The surface this binder covers is a stretch of helix, together with the loop and the beginning of the strand that follow it. It mixes oily side chains with polar amides and a few charges. The target is a putative quinol monooxygenase from Gammaproteobacteria, possibly just one domain of it, and the binder is a nanobody.

Here is the target: MSIVVNLQSKAKPETTTKLISFIEEKLPAVRGFSGCMQVSICLNRDSGDLLFYEKWSSKEAHEKYLLNIQNNGVMAQLMSYLSDPPTVNYYESLDI

And here is the starting nanobody: EVQLVESGGGLVQAGGSLRLSCVASGITVSTSFLAWYRQPPGNERDWVATIYANGEYYADSVKGRFTVSRDNAKNTLYLQMNSLEPEDTATYYCWDFYSNIWGQGTLVTVSS

This is the structural model for those sequences.
Amino acid sequence: MSIVVNLQSKAKPETTTKLISFIEEKLPAVRGFSGCMQVSICLNRDSGDLLFYEKWSSKEAHEKYLLNIQNNGVMAQLMSYLSDPPTVNYYESLDI
Amino acid sequence: EVQLVESGGGLVQAGGSLRLSCVASGITVSTSFLAWYRQPPGNERDWVATIYANGEYYADSVKGRFTVSRDNAKNTLYLQMNSLEPEDTATYYCWDFYSNIWGQGTLVTVSS
Repeated sequence: MSIVVNLQSKAKPETTTKLISFIEEKLPAVRGFSGCMQVSICLNRDSGDLLFYEKWSSKEAHEKYLLNIQNNGVMAQLMSYLSDPPTVNYYESLDI
Repeated sequence: EVQLVESGGGLVQAGGSLRLSCVASGITVSTSFLAWYRQPPGNERDWVATIYANGEYYADSVKGRFTVSRDNAKNTLYLQMNSLEPEDTATYYCWDFYSNIWGQGTLVTVSS
């Protein structure tokens, strides 16, 4: 079934506004990628913790998206705004 | 088990060069998404360079001075650092995206 994806990182305080603008610019592309069902961006302004909360049709669909942004430099550009590198975790949605 | 071991750090004069190595085990460097990060004293960790597939990407502060590369036969990631500046003083780390494993770091000190 669908899968929940968390991409977690930490925003650099001095470039948070640029990071938000960069994410906003790229959101249409991720939301239009095959298998993407939802992308929500969450920021803890006290800690700088940044969460991409996503739903995808499968883990494989998300992995294809990750490869796409690794190959075209979007991932590297994202990393330039972060103090911690992004980490990805996959979760099954429980029907409870 | 994934391990990354950095080496090659040391004291170097401004304008000098160093090559850092990151020897990997438990992953294959040729197919991995690998990056160099650095942490200047008293500051947050900062991205330096990334290598994946046919792409190499650099922070603006190091473009034209640093080169990331790999030796697939030795399963090793390199960072060639030229024209070093005192602002490059930091502990340098290699990192693997898929395992989320860091090396222990290697200290680079650039004196003026």

We number residues sequentially along each chain, not by an antibody scheme. Every structure and every effect on binding here comes from calculation, with no experiment behind it. Each trial makes replacements in the binder and is compared with the current lead, at first the starting design.

## Trial 1: F33Y, T50E, Y57M

We begin with F33Y in CDR1, plus T50E and Y57M in CDR2. F33 rests against the target's Q70, M75 and M79, T50 grazes M79, and Y57 covers G73 and A76.

Predicted affinity is lower. Y33 keeps the old contacts and adds a hydrogen bond to the A76 backbone, E50 meets A76 and M79, and M57 trades G73 for Q77. Placing a charge against oily side chains may be costly, but we cannot separate the three changes.

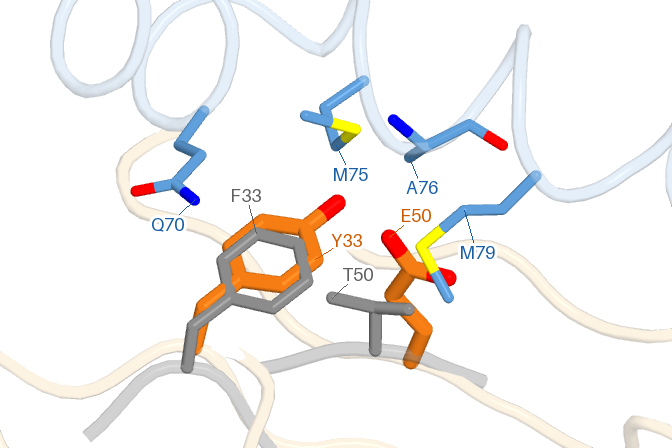
F33Y and T50E near the target's Q70, M75, A76 and M79, with old side chains gray, new ones orange and target residues blue. Only one of the repeated predictions is pictured each time, with dashes for its possible hydrogen bonds; the text goes by what most predictions agree on, which may be fewer bonds.

## Trial 2: F33L

Next comes F33L alone, replacing the ring that spans the target's Q70, M75 and M79.

The predicted effect is negative. Leucine touches only Q70, so it is probably too small to reach the methionines, whose flexible, sulfur-bearing side chains pair well with aromatic rings.

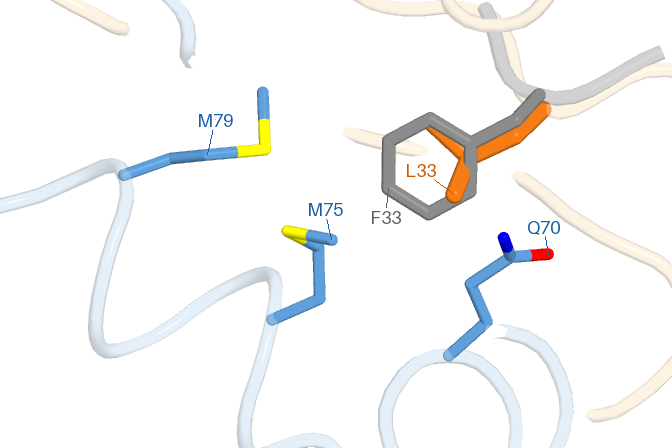
F33L beside the target's Q70, M75 and M79.

## Trial 3: Y52F, Y57S, S99T

Now we combine Y52F and Y57S in CDR2 with S99T in CDR3. Y52 lies against the target's L67 and Q70, Y57 against G73 and A76, and S99 has no lasting contact.

Predicted affinity is much lower. The binder cannot be placed reliably, so there are no new contacts to interpret. Losing the ring at 57 is a plausible cause, though only a guess.

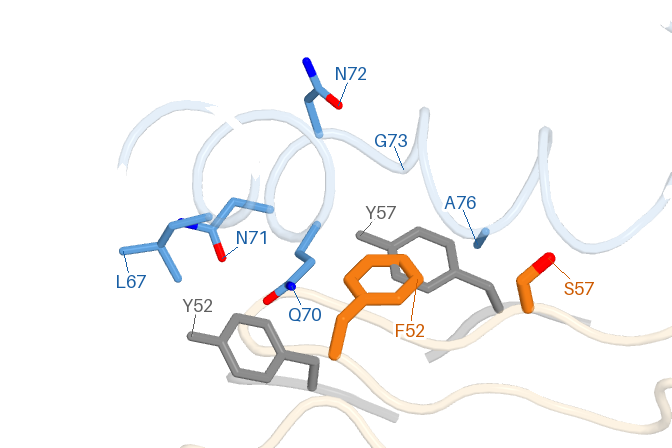
Y52F and Y57S with the target's L67, Q70, G73 and A76.

## Trial 4: Y52N

Y52N puts a small amide in place of the tyrosine that leans on the target's L67 and Q70.

Predicted affinity is about the same. N52 gives up that packing and forms a hydrogen bond to the Q70 backbone, perhaps an even trade. We stay with the starting design.

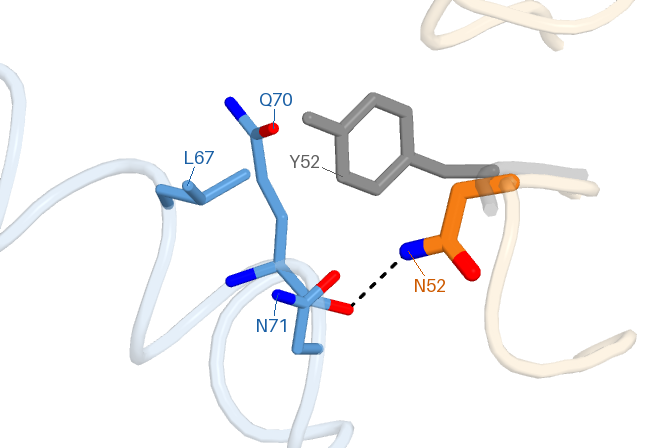
Y52N near the target's L67, Q70 and N71.

## Trial 5: Y57F, W95V, N100Q

Here we make Y57F, along with W95V and N100Q in CDR3. Y57 covers the target's G73 and A76, W95 sits on P85, and N100 touches T87.

The combination is predicted to boost binding. F57 adds N72 to its contacts, V95 still meets P85, and Q100 keeps T87 while hydrogen bonding to the P86 backbone. In the binder's framework, Y37 gains S83 and D84, and R45 forms a salt bridge with D84, although in CDR3, F97 loses L66. Perhaps the smaller valine lets the target's loop settle closer, but no single replacement can take the credit. All three go into the current lead.

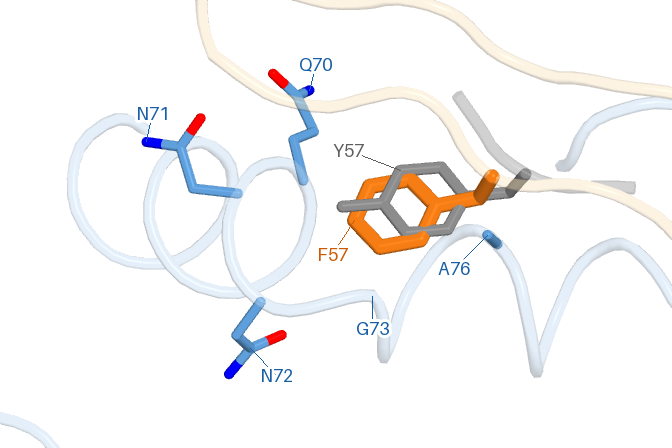
Y57F with the target's N72, G73 and A76.

## Trial 6: F33M, F57Y, Y98F

We try F33M, F57Y and, in CDR3, Y98F. F33 touches the target's Q70, M75 and M79, F57 touches N72, G73 and A76, and Y98 hydrogen bonds to Q70.

The predicted effect is strongly negative. M33 keeps the same partners, but Y57 loses N72, and the binder's Y52 loses L67. F98 still touches Q70 but has no hydroxyl to bond with it. That missing bond may contribute, although it is not tested alone.

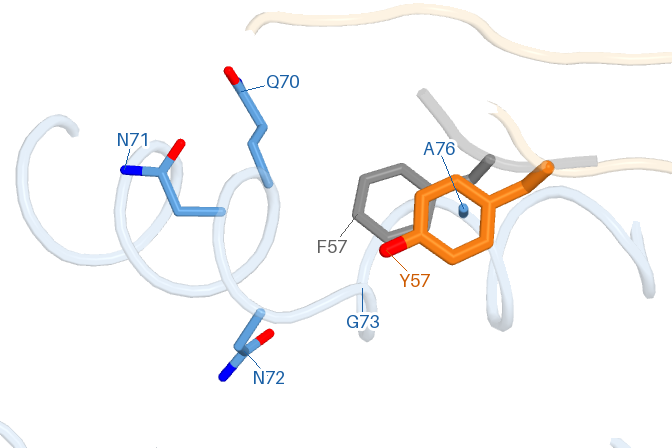
F57Y near the target's N72, G73 and A76.

## Trial 7: Q100I

Q100I replaces the glutamine that touches the target's T87 and hydrogen bonds to the backbone of P86.

This is predicted to diminish binding. Isoleucine keeps T87, but the hydrogen bond goes, and the binder's F97 loses P85. An exposed piece of backbone probably suits a polar partner better than a hydrocarbon.

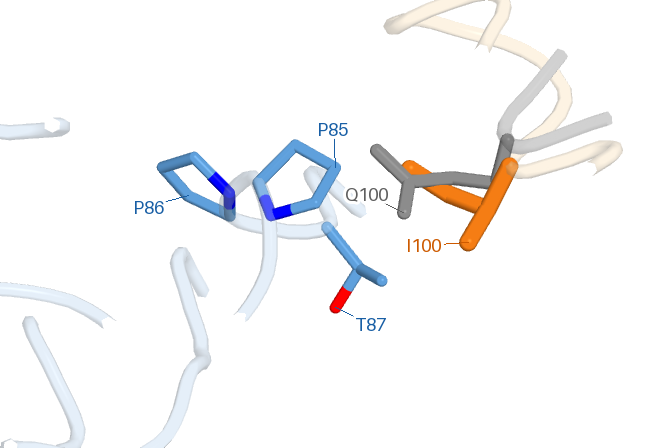
Q100I beside the target's P85, P86 and T87.

## Trial 8: F57W, V95S, Y98G

The next set is F57W, V95S and Y98G. The old residues contact, respectively, the target's N72, G73 and A76; its P85; and, through a hydrogen bond, its Q70.

Predicted affinity comes out lower. W57 misses N72 despite its size, S95 only brushes P85, and G98 makes no consistent contact. The binder's Y37, W47 and Y52 also lose contacts, so the cost may be spread across the interface.

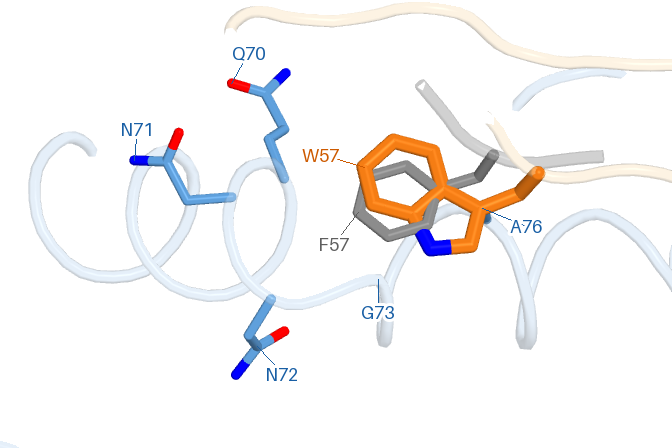
F57W with the target's N72, G73 and A76.

## Trial 9: F57L

With F57L, a branched side chain replaces the ring lying over the target's N72, G73 and A76.

The predicted effect is negative. L57 keeps A76 and picks up Q77 but leaves N72 and G73. Neighbors gain some contacts, while the binder's Y37 and W47 both lose M79. Glycine and alanine leave a shallow surface, which a flat ring probably covers better.

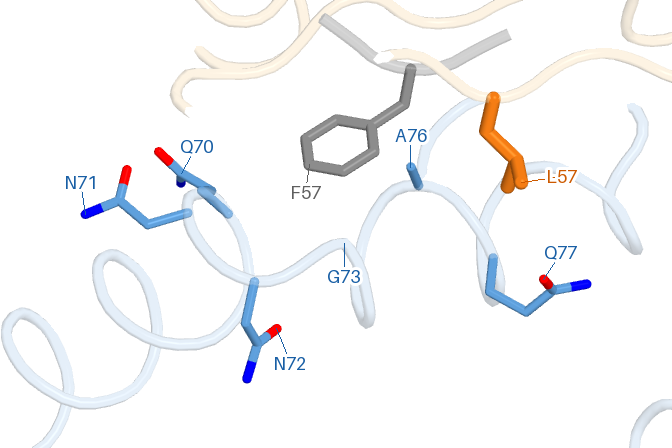
F57L near the target's N72, G73, A76 and Q77.

## Trial 10: Q100W

Q100W puts the largest side chain where glutamine bonds to the target's P86 backbone and touches T87.

Predicted affinity is far lower, and no trustworthy binding arrangement emerges. Tryptophan may be too bulky and rigid to do glutamine's job, but we have no contacts to check that against.

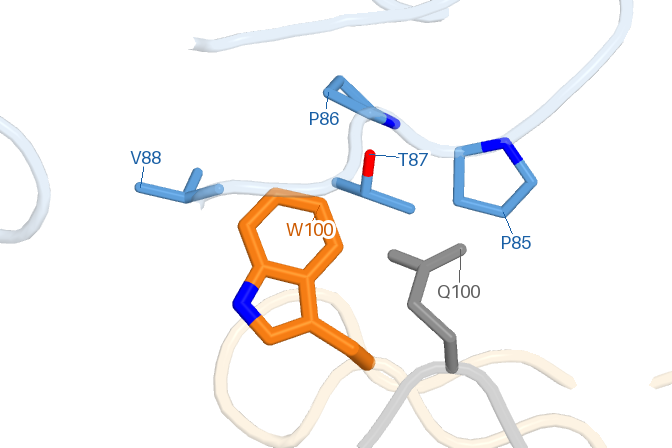
Q100W with the target's P85, P86, T87 and V88.

## Trial 11: Y52L

Now consider Y52L. In the current lead, Y52 touches the target's L67, Q70 and N71.

The replacement is predicted to diminish binding sharply. L52 retains only Q70, and the binder's F57 loses N72. Asparagine was tolerated here earlier, so small size alone is an unlikely explanation. Leucine seems to surrender the ring's reach without offering a hydrogen bond in return.

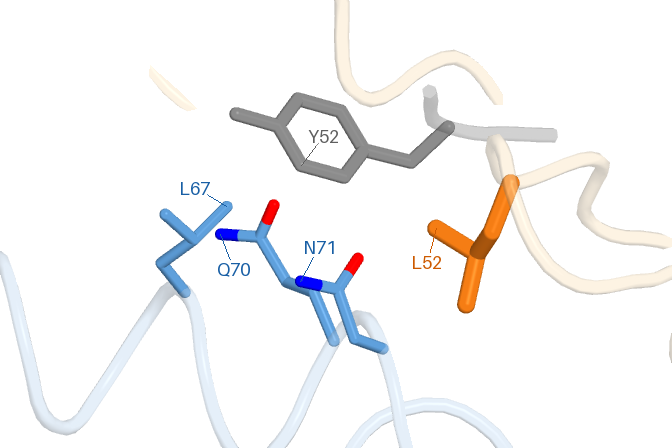
Y52L beside the target's L67, Q70 and N71.

## Trial 12: F33L, Y52F, V95I

We group F33L, Y52F and V95I. F33 spans the target's Q70, M75 and M79, Y52 meets L67, Q70 and N71, and V95 rests on P85.

Predicted affinity is much lower. L33 again misses both methionines, F52 loses L67, and I95 holds P85. The binder's W47 also loses A76, and its F57 loses N72. F33L was unfavorable alone in an earlier design, so it probably accounts for part of the drop.

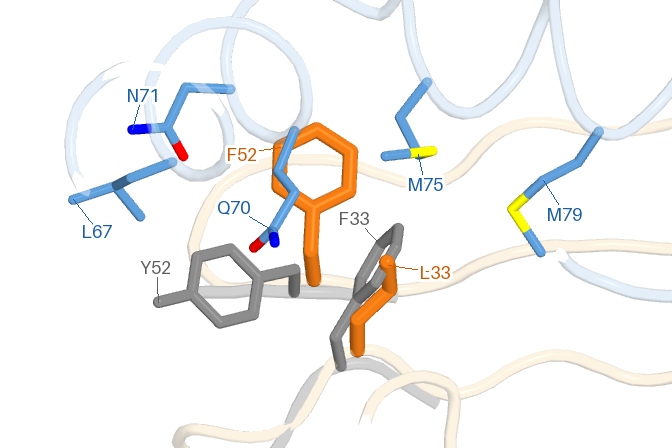
Y52F and F33L near the target's L67, Q70, N71, M75 and M79.

## Trial 13: G55S

G55S adds a small side chain at a CDR2 position that has no regular contact with the target.

Predicted affinity is higher. S55 touches the target's N71 and hydrogen bonds to both its side chain and its backbone. The binder's F57 now reaches N71 too, and T50 settles against M79. A short hydroxyl group seems well matched to this polar end of the helix. The current lead now includes S55.

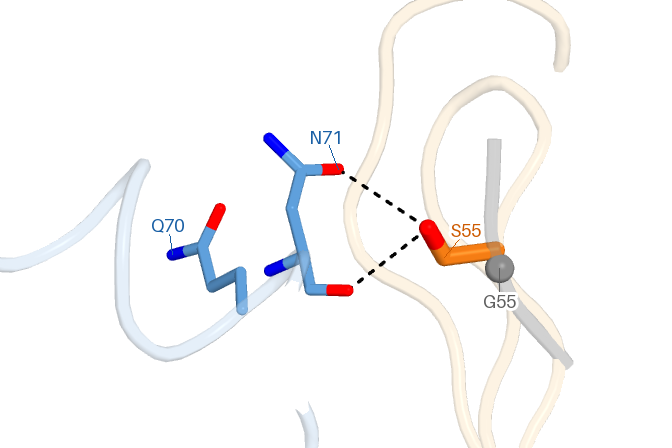
G55S with the target's Q70 and N71.

## Trial 14: Y52N

We return to Y52N, now with S55 nearby. The outgoing tyrosine lies against the target's L67, Q70 and N71.

The predicted effect is positive. N52 hydrogen bonds to Q70 and N71, amide meeting amide, although the binder's Y98 loses some packing against Q70. The same replacement was neutral in the starting design, so its value depends on context. S55 may help position it, but the other accumulated changes could matter too. We carry N52 forward.

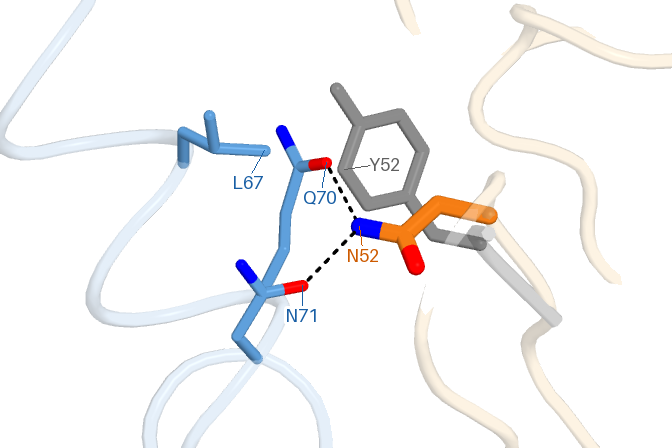
Y52N beside the target's L67, Q70 and N71.

## Trial 15: F57L

F57L is also tried in this new setting, where the ring covers the target's N71, N72, G73 and A76.

This time the predicted effect is strongly negative. L57 keeps just G73 and A76. The binder's N52 loses its bond to N71, S55 loses its bond to that residue's backbone, and T50 leaves M79. A new bond from the framework's E44 to the target's S83 does not compensate. The ring probably helps hold its polar neighbors in place.

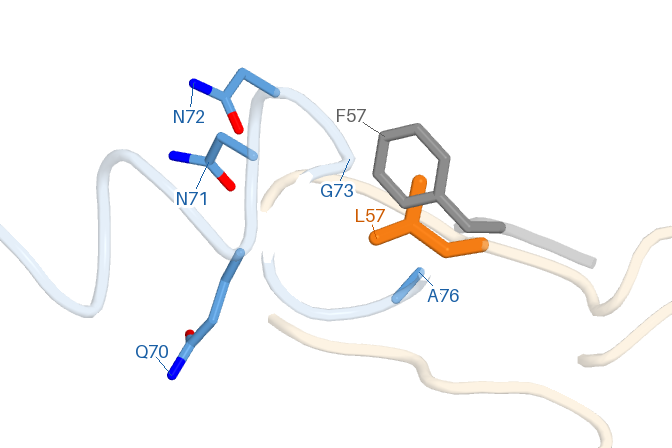
F57L with the target's N71, N72, G73 and A76.

## Trial 16: F33T

F33T offers a small, polar side chain in place of the ring against the target's Q70, M75 and M79.

It is predicted to diminish binding greatly. T33 hydrogen bonds to Q70 but reaches neither methionine. The binder's N52 shifts its Q70 bond to the backbone, and S55 loses its bond to the N71 backbone. As with leucine, uncovering the methionines is the likely cost, and a new hydrogen bond does not repay it.

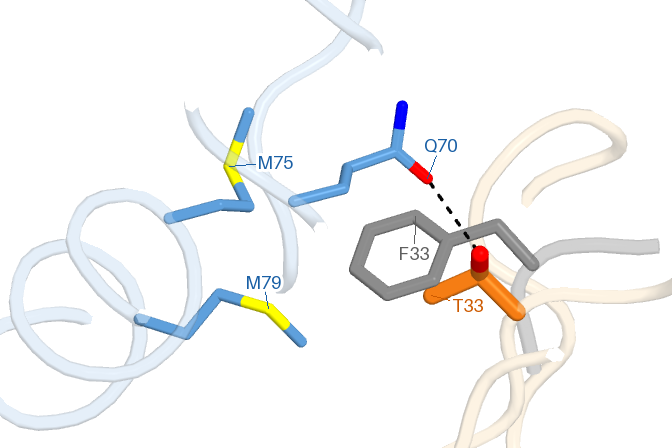
F33T near the target's Q70, M75 and M79.

## Trial 17: F97L, Y98F, Q100L

In CDR3 we combine F97L, Y98F and Q100L. F97 touches the target's M75, P85, P86 and V88. Y98 touches L66 and hydrogen bonds to Q70, while Q100 touches T87 and bonds to the P86 backbone.

Predicted affinity falls a long way. L97 meets only M79 and P85, F98 hardly reaches Q70, and L100 lies against P85 and T87. The hydrogen bonds are gone, and the binder's F33, Y37 and V95 lose contacts as well. Both the lost ring and the lost polar groups may matter.

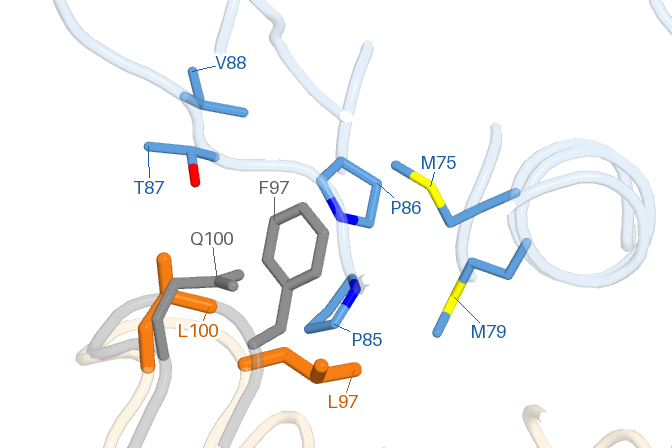
F97L and Q100L with the target's M75, M79, P85, P86, T87 and V88.

## Trial 18: N54L

N54L changes a CDR2 residue that only skims the target's N71.

The predicted effect is roughly neutral. L54 makes fuller contact with N71, while the binder's S55 loses its bond to the N71 backbone, and these may cancel. The current lead keeps N54.

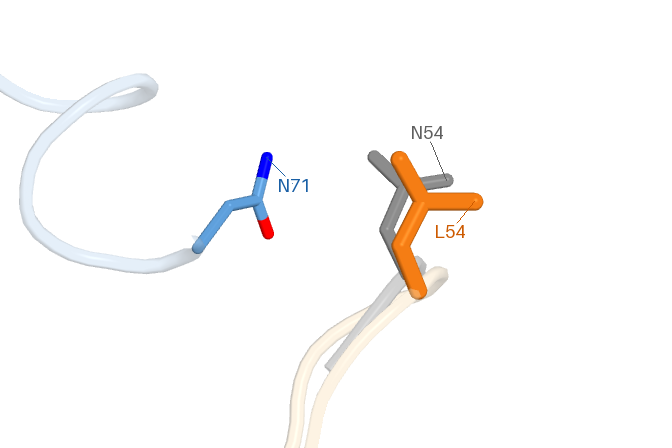
N54L beside the target's N71.

## What this target wants

The best design overall is the one from trial 14. It carries Y52N, G55S, Y57F, W95V and N100Q, its modelled interface is a confident one, and its predicted affinity is far higher than at the start.

Its sequence is: EVQLVESGGGLVQAGGSLRLSCVASGITVSTSFLAWYRQPPGNERDWVATINANSEFYADSVKGRFTVSRDNAKNTLYLQMNSLEPEDTATYYCVDFYSQIWGQGTLVTVSS

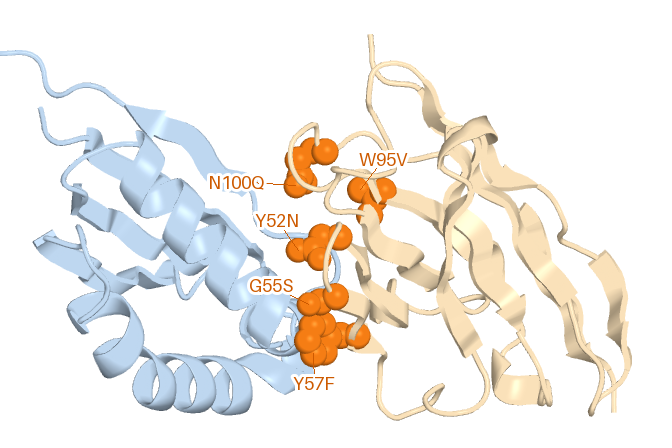
The whole final complex, with the target pale blue, the binder pale orange and side chains that differ from the start as orange spheres.

The predictions favor aromatic rings over the target's oily and shallow patches. On the binder, that means F33 against M75 and M79, and F57 across N71 to A76. F97 covers M75, P85, P86 and V88, though it was never replaced alone. The framework takes part too: Y37 and W47 meet M79, W102 meets P85, and R45 and D46 form salt bridges with the target's D84 and K12. A compact valine at 95 is enough to touch P85.

Around that core, the predictions favor well-placed polar groups: N52 and S55 for the target's Q70 and N71, and Q100 for its P86 backbone. Y98's hydroxyl bonds to Q70, although the evidence for its value comes only from combined replacements.

They disfavor shrinking the rings at 33 and 57, putting leucine at 52, and putting isoleucine or tryptophan at 100. On this surface, a new contact is predicted to help mainly when its neighbors can keep theirs.